# Side-chain replacements in a minibinder against a Luteolibacter host attachment protein

The target was a host attachment protein from Luteolibacter, possibly a single domain of it.

Target sequence: MRPLPSILVVADRGKVLAYLTGEDDVPRLHATTTFKEGTEKISDLVTDQAGAFPTPGGHGTSSAERLPLKEELEARCIRQIASMIEEWLAMPGVTSWGLCAPSQIHGAILEQVSRDTLERLSSKVKKDLVNASPAEVREAFGAPATVSSHS

Starting binder sequence: HDEELTRALRRAAARLLRAFEAAFAEALIAAHGGGDSPELRRLRRIDRRFERAYVQFKSDLRSPRSSERELLRRLYRVERVVRELERRLRRLQ

Backbone model:
Amino acid sequence: MRPLPSILVVADRGKVLAYLTGEDDVPRLHATTTFKEGTEKISDLVTDQAGAFPTPGGHGTSSAERLPLKEELEARCIRQIASMIEEWLAMPGVTSWGLCAPSQIHGAILEQVSRDTLERLSSKVKKDLVNASPAEVREAFGAPATVSSHS
Amino acid sequence: HDEELTRALRRAAARLLRAFEAAFAEALIAAHGGGDSPELRRLRRIDRRFERAYVQFKSDLRSPRSSERELLRRLYRVERVVRELERRLRRLQ
């Protein structure tokens, strides 16, 4: 049996949760932040504009060509997530962390954290579990069969 | 530094970061449209000023040499940039 990291971070493009683990390895929600309420509304306005103008005859697909703005907004959310992780790892009693996020987001977050923070990362889960229960989060991080089978 | 004060300052900075990013996203979308507008350039200058102030605050927070008063002064600088952005956002709306 492998002990859980001191803190479990679960994130996607606009939501991040942090769970502190205790001696009983039961994750307890410490923090939750949604970025998507503000950012998603702004992104929706941009998407609505694209959909309104070029809709007939396939022109509506050009809404995806606003990726430079949308990509910047997503990168800013990831920067915020990385900053929050740095904050949590500065808390007393937090020695290691695990990161659960979809593959692209997972990699992008790791690019933004400090080397010291990256060295303290002890578990990686490439799934979107921001709406999962604490039990599901624990299972994802506490299932060493995946790590043992493929590492 | 006092560990309790340090944690309070980190929380305050985190709140300022979230306020900045929310306002910046709104301002960026409002200014977006005509390509290289003067407002987009002003927003980029504000963004750079925020990043420098924020990074400096975080660096000073880790340093044992920084006084509590200096840390508060640094945090105030971060807050001033956020307020400037909020004023710009009002003009774009």

All structures and effects on binding described here were computed, and none was tested by experiment.

## 1. Arginine 10 to asparagine and phenylalanine 24 to tyrosine

The first variant replaced arginine 10 with asparagine and phenylalanine 24 with tyrosine, both in the binder's first helix. Predicted affinity fell relative to the starting design, which remained the template, meaning the best design so far.

Arg10 had made no stable contact with the target, and Asn10 only grazed target Ala90. Tyr24 lay against target Arg76, as Phe24 had, but the binder shifted its pose. The added hydroxyl may have been awkward to accommodate, although the loss could not be assigned to either replacement alone.

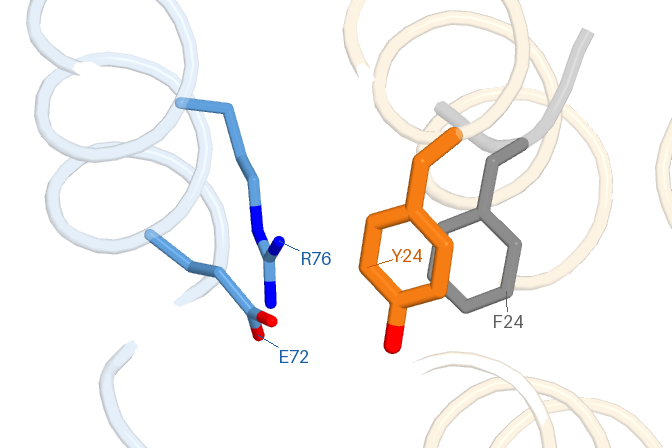
Phenylalanine 24 to tyrosine beside target Glu72 and Arg76, with the old side chain in gray, the new one in orange and target residues in blue. Each close-up shows one of several predicted models, with close polar atoms joined by dashes; a bond that most other predictions lack is treated as absent in the text.

## 2. Phenylalanine 24 to serine

Replacing phenylalanine 24 with serine was computed to be strongly unfavorable. Phe24 had rested against target Arg76, whereas the variant could not be placed reliably on the target. An aromatic ring offers a broad surface to the aliphatic stem and flat guanidinium group of arginine, and the small, polar serine probably left that surface unsupported.

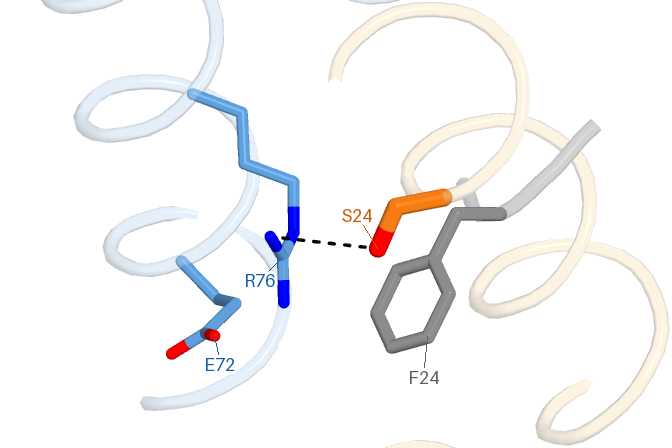
Phenylalanine 24 to serine, shown with target Glu72 and Arg76.

## 3. Glutamate 21 to arginine and arginine 44 to methionine

With glutamate 21 changed to arginine in the first helix and arginine 44 to methionine in the second, predicted affinity fell sharply. No dependable binding geometry emerged.

In the template, Glu21 formed a salt bridge with target Arg76 and lay against target Gln80, while Arg44 paired with target Glu72. The variant put a positive charge where Arg76 had found a negative partner and removed the charge that complemented Glu72. Either change could have been responsible.

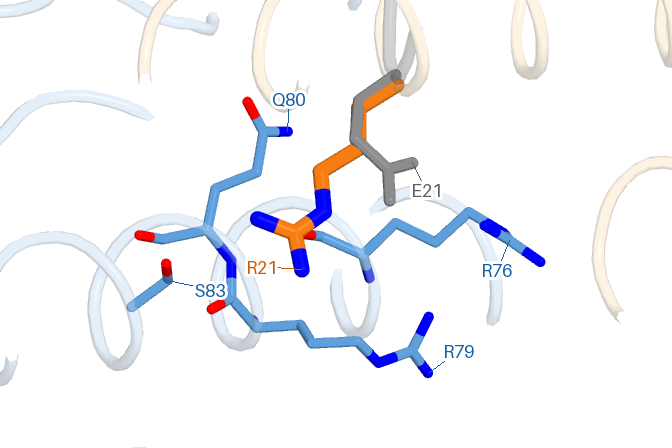
Glutamate 21 to arginine, superimposed on the template's pose near target Arg76, Arg79, Gln80 and Ser83.

## 4. Aspartate 47 to glutamate

The variant with aspartate 47 replaced by glutamate, in the second helix, was expected to be a much weaker binder. Asp47 had formed a salt bridge with target Arg76, but with Glu47 the arrangement of the complex became uncertain. Because the charge was preserved, the result suggested a geometric requirement: one extra methylene may have carried the carboxylate beyond its best position.

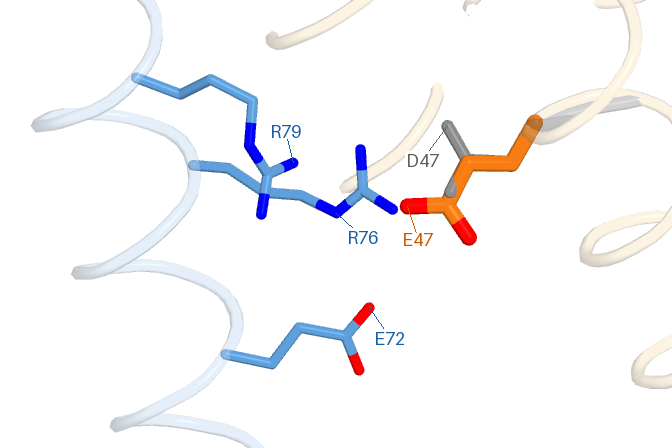
Aspartate 47 to glutamate, overlaid on the template's pose with target Glu72, Arg76 and Arg79.

## 5. Leucine 28 to tyrosine and lysine 58 to leucine

Leucine 28, in the first helix, became tyrosine, and lysine 58, in the second, became leucine. The modelled interface deteriorated severely, leaving no well-defined complex.

Leu28 had fitted against target Leu69 and Glu72, and Lys58 had formed a salt bridge with target Glu87. Tyrosine may have been too bulky for the leucine's place, and Leu58 could not supply an ion pair. These possible costs were not separated.

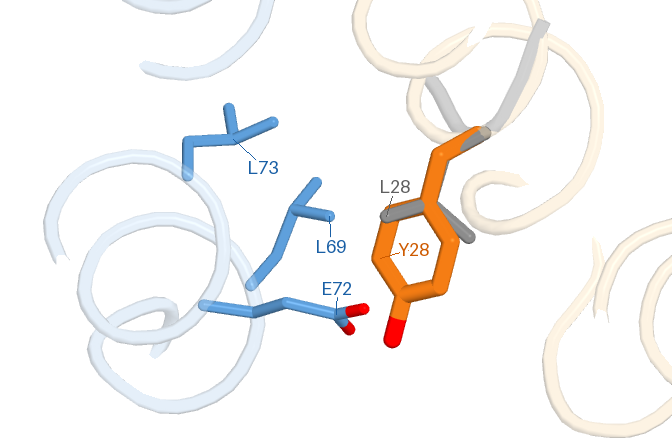
Leucine 28 to tyrosine, placed on the template's pose beside target Leu69, Glu72 and Leu73.

## 6. Arginine 10 to lysine and phenylalanine 24 to methionine

Predicted affinity was far lower when arginine 10 was replaced with lysine and phenylalanine 24 with methionine. The variant had no reliable docked position.

Arg10 had lacked a stable target partner, and lysine kept its charge, so the loss of the Phe24 ring against target Arg76 was the likelier cause, though it was not isolated. Methionine is hydrophobic but flexible and has no flat face. Together with the serine and tyrosine variants, this suggested a preference for an unsubstituted aromatic ring.

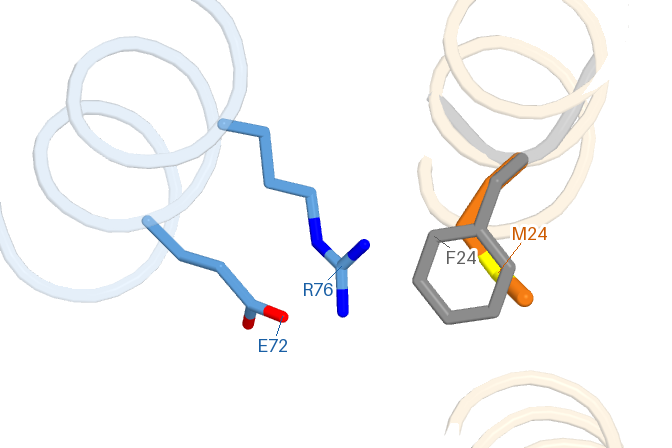
Phenylalanine 24 to methionine, superimposed on the template's pose with target Glu72 and Arg76.

## 7. Arginine 44 to serine and lysine 58 to arginine

Changing arginine 44 to serine and lysine 58 to arginine was computed to be unfavorable, and the starting design remained the template.

Neither new residue kept a persistent target contact, so the salt bridges to target Glu72 and Glu87 disappeared. The pose shifted, and binder Leu28 gained contact with target Leu73. Serine also removed a positive charge from the vicinity of target Arg76, but any relief of repulsion apparently failed to offset the losses.

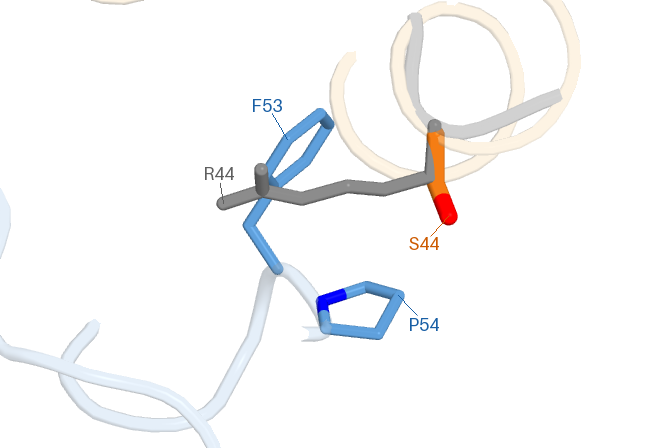
Arginine 44 to serine, with the template overlaid on the variant's pose and target Phe53 and Pro54 drawn.

## 8. Glycine 33 to alanine

When glycine 33, at the end of the first helix, was replaced with alanine, predicted affinity rose. This variant became the template.

Gly33 had no lasting target contact, whereas Ala33 lightly touched target Gln49 and Phe53. Elsewhere, binder Glu26 gained a salt bridge with target Lys36. Alanine favors helical structure more than glycine does, so a steadier helix end may have mattered more than the marginal contacts of the methyl group.

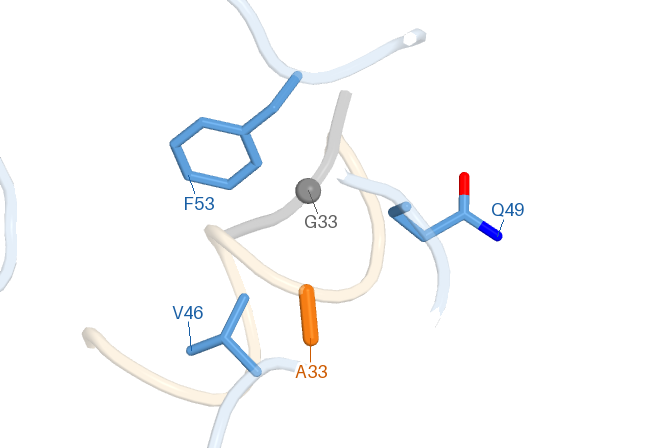
Glycine 33 to alanine, with the previous template overlaid on the variant's pose near target Val46, Gln49 and Phe53.

## 9. Arginine 18 to methionine

Replacing arginine 18 with methionine in the first helix left predicted affinity essentially unchanged, and the replacement was not retained. In the Ala33 template, Arg18 lay against target Met84, and Met18 did the same. The contact therefore seemed to depend on nonpolar side-chain surface, with little need for the charge.

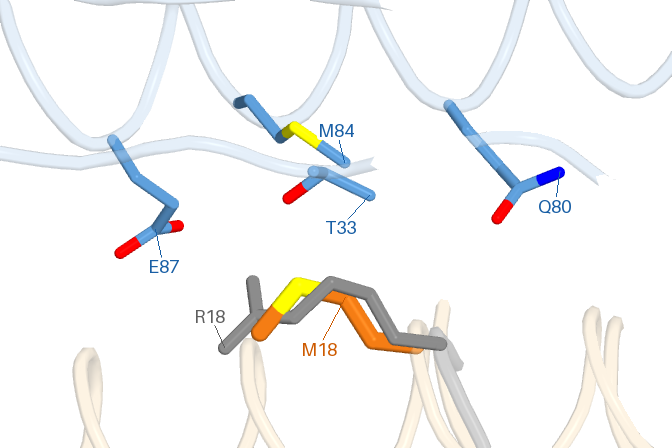
Arginine 18 to methionine among target Thr33, Gln80, Met84 and Glu87.

## 10. Arginine 10 to glutamine and alanine 25 to phenylalanine

The variant combining arginine 10 to glutamine with alanine 25 to phenylalanine was expected to bind about as well as the template. Neither replacement was kept.

Arg10 had by now settled against target Ala90, which Gln10 only brushed. Ala25 had contacted target Glu37, and the larger Phe25 also reached target Lys36, Ile42 and Leu73. The pose shifted, with binder Lys58 gaining a salt bridge to target Glu86 and binder Ile29 losing contact with target Leu73. The ring's broader contacts may have been offset by these rearrangements or by the change at position 10.

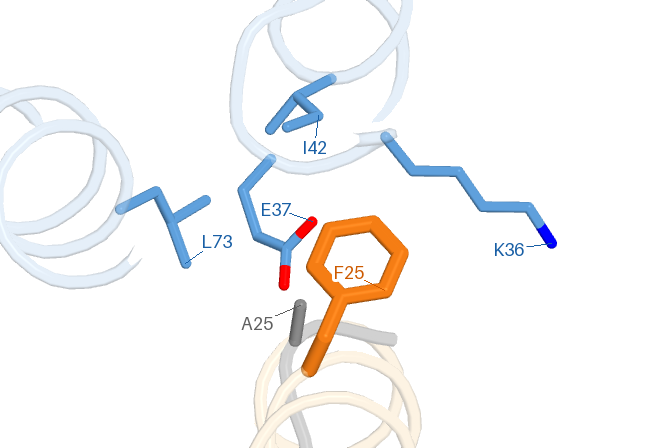
Alanine 25 to phenylalanine, shown with target Lys36, Glu37, Ile42 and Leu73.

## 11. Arginine 44 to lysine and aspartate 47 to threonine

Arginine 44 to lysine together with aspartate 47 to threonine caused a large fall in predicted affinity. The binder's position on the target was left unresolved.

In this template, Arg44 formed salt bridges with target Glu65 and Glu72, and Asp47 paired with target Arg76. Lysine keeps the positive charge but cannot spread hydrogen bonds as widely as arginine, while threonine has no charge to offer Arg76. Both changes plausibly disturbed this network.

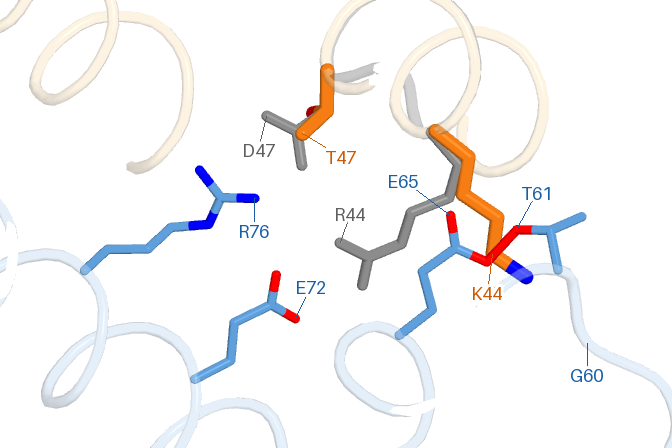
Arginine 44 to lysine and aspartate 47 to threonine, overlaid on the template's pose with target Gly60, Thr61, Glu65, Glu72 and Arg76.

## 12. Isoleucine 29 to valine

Shortening isoleucine 29 to valine in the first helix was computed to be roughly neutral, and the template kept its isoleucine. Ile29 had touched target Leu45 and Leu73, whereas Val29 reached only Leu45. The contact with Leu73 from this position thus appeared to contribute little.

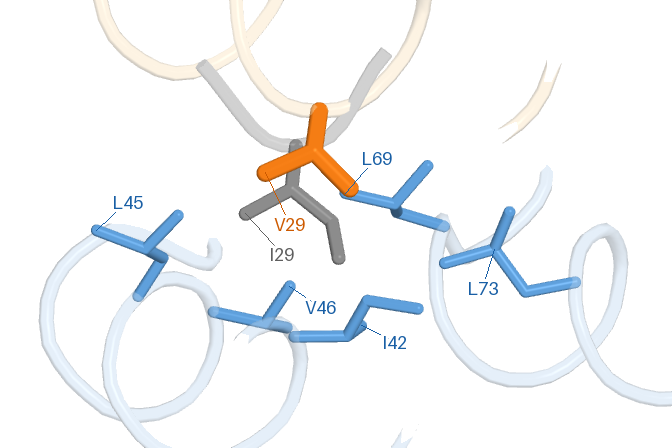
Isoleucine 29 to valine near target Ile42, Leu45, Val46, Leu69 and Leu73.

## 13. Glutamate 21 to arginine and arginine 44 to lysine

The modelled interface deteriorated greatly when glutamate 21 became arginine and arginine 44 became lysine. No trustworthy pose was obtained.

Unlike the earlier methionine, Lys44 preserved the charge that had paired with target Glu65 and Glu72, yet this did not rescue a design carrying Arg21. Repulsion between Arg21 and target Arg76, in place of the Glu21 salt bridge, was a reasonable explanation. Lys44 was never tried alone, however, and may also have contributed.

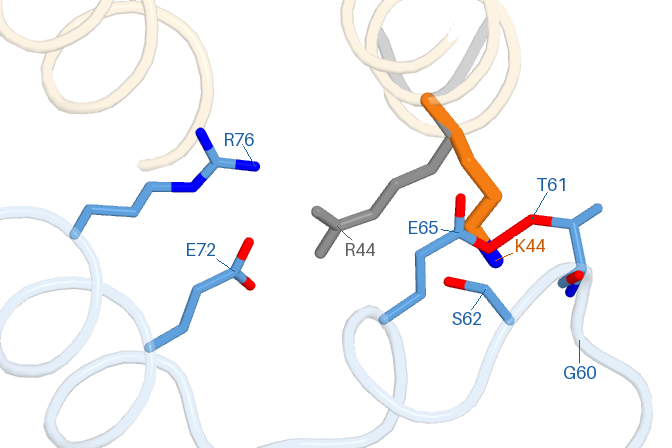
Arginine 44 to lysine, placed on the template's pose with target Gly60, Thr61, Ser62, Glu65, Glu72 and Arg76.

## 14. Leucine 17 to valine and alanine 25 to serine

With leucine 17 replaced by valine and alanine 25 by serine, both in the first helix, predicted affinity was much higher. Both replacements joined Ala33 in the template.

Leu17 had only skimmed target Ser83, whereas Val17 packed against it. Ser25 maintained the contact that alanine had made with target Glu37. Nearer the start of the helix, binder Arg11 gained contacts with target Glu87 and Ala90, and binder Ala14 with target Glu86. The shorter valine may have let the helix sit closer, but the individual contributions remained unknown.

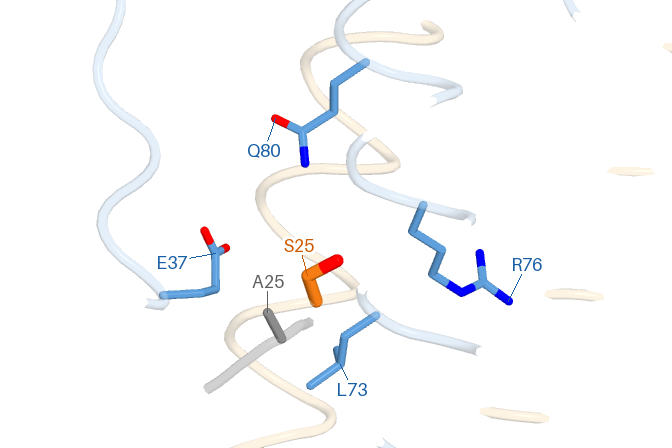
Alanine 25 to serine, shown with target Glu37, Leu73, Arg76 and Gln80.

## 15. Arginine 7 to asparagine and arginine 18 to valine

Replacing arginine 7 with asparagine and arginine 18 with valine, again in the first helix, gave what was expected to be a stronger binder. Both replacements were retained.

Asn7 lay against target Ala90, as Arg7 had. Val18 preserved the contact with target Met84 and added one with target Ser83. Binder Arg11 now reached target Met91, and the backbone of binder Ala14 formed a hydrogen bond with target Ser83. Since methionine at position 18 had been neutral in an earlier template, compactness may have mattered more than removal of charge, although Asn7 could also have helped.

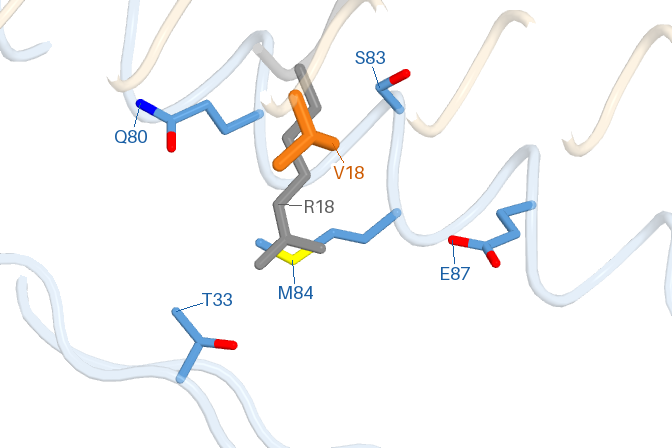
Arginine 18 to valine among target Thr33, Gln80, Ser83, Met84 and Glu87.

## The resulting design and the preferences of the target

The best design carried Asn7, Val17, Val18, Ser25 and Ala33. Its interface was modelled with confidence, and its predicted affinity was far higher than that of the starting design.

Final binder sequence: HDEELTNALRRAAARLVVAFEAAFSEALIAAHAGGDSPELRRLRRIDRRFERAYVQFKSDLRSPRSSERELLRRLYRVERVVRELERRLRRLQ

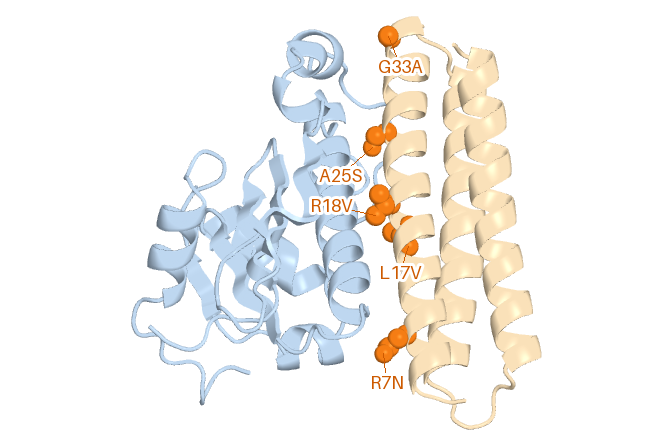
The final complex, with the target in pale blue, the binder in pale orange and side chains that differ from the start as orange spheres.

The predictions favored a binder organized around target Arg76, with Phe24 against its side chain and Glu21 and Asp47 pairing with its charge. In the final model, binder Glu21 also paired with target Arg79, and binder Arg44 with target Glu72. The clearest things to avoid were serine at position 24 and a longer acid at 47. Tyrosine or methionine at 24, charge reversal at 21, substitution of Arg44 and tyrosine at 28 were also disfavored, though only in combination with other replacements.

On one side of this center, binder Leu28, Ile29 and His32 covered target Leu69 and Leu73, and alanine was preferred to glycine at 33. On the other, the favored designs set compact valines at 17 and 18 against target Ser83 and Met84, with binder Arg11 reaching target Ala90 and Met91. Binder Arg10 and Arg15 supplied positive partners for target Asp116 and Glu87. Overall, the predictions favored preserving the charged and aromatic center while using small side chains where the first helix approached the target closely.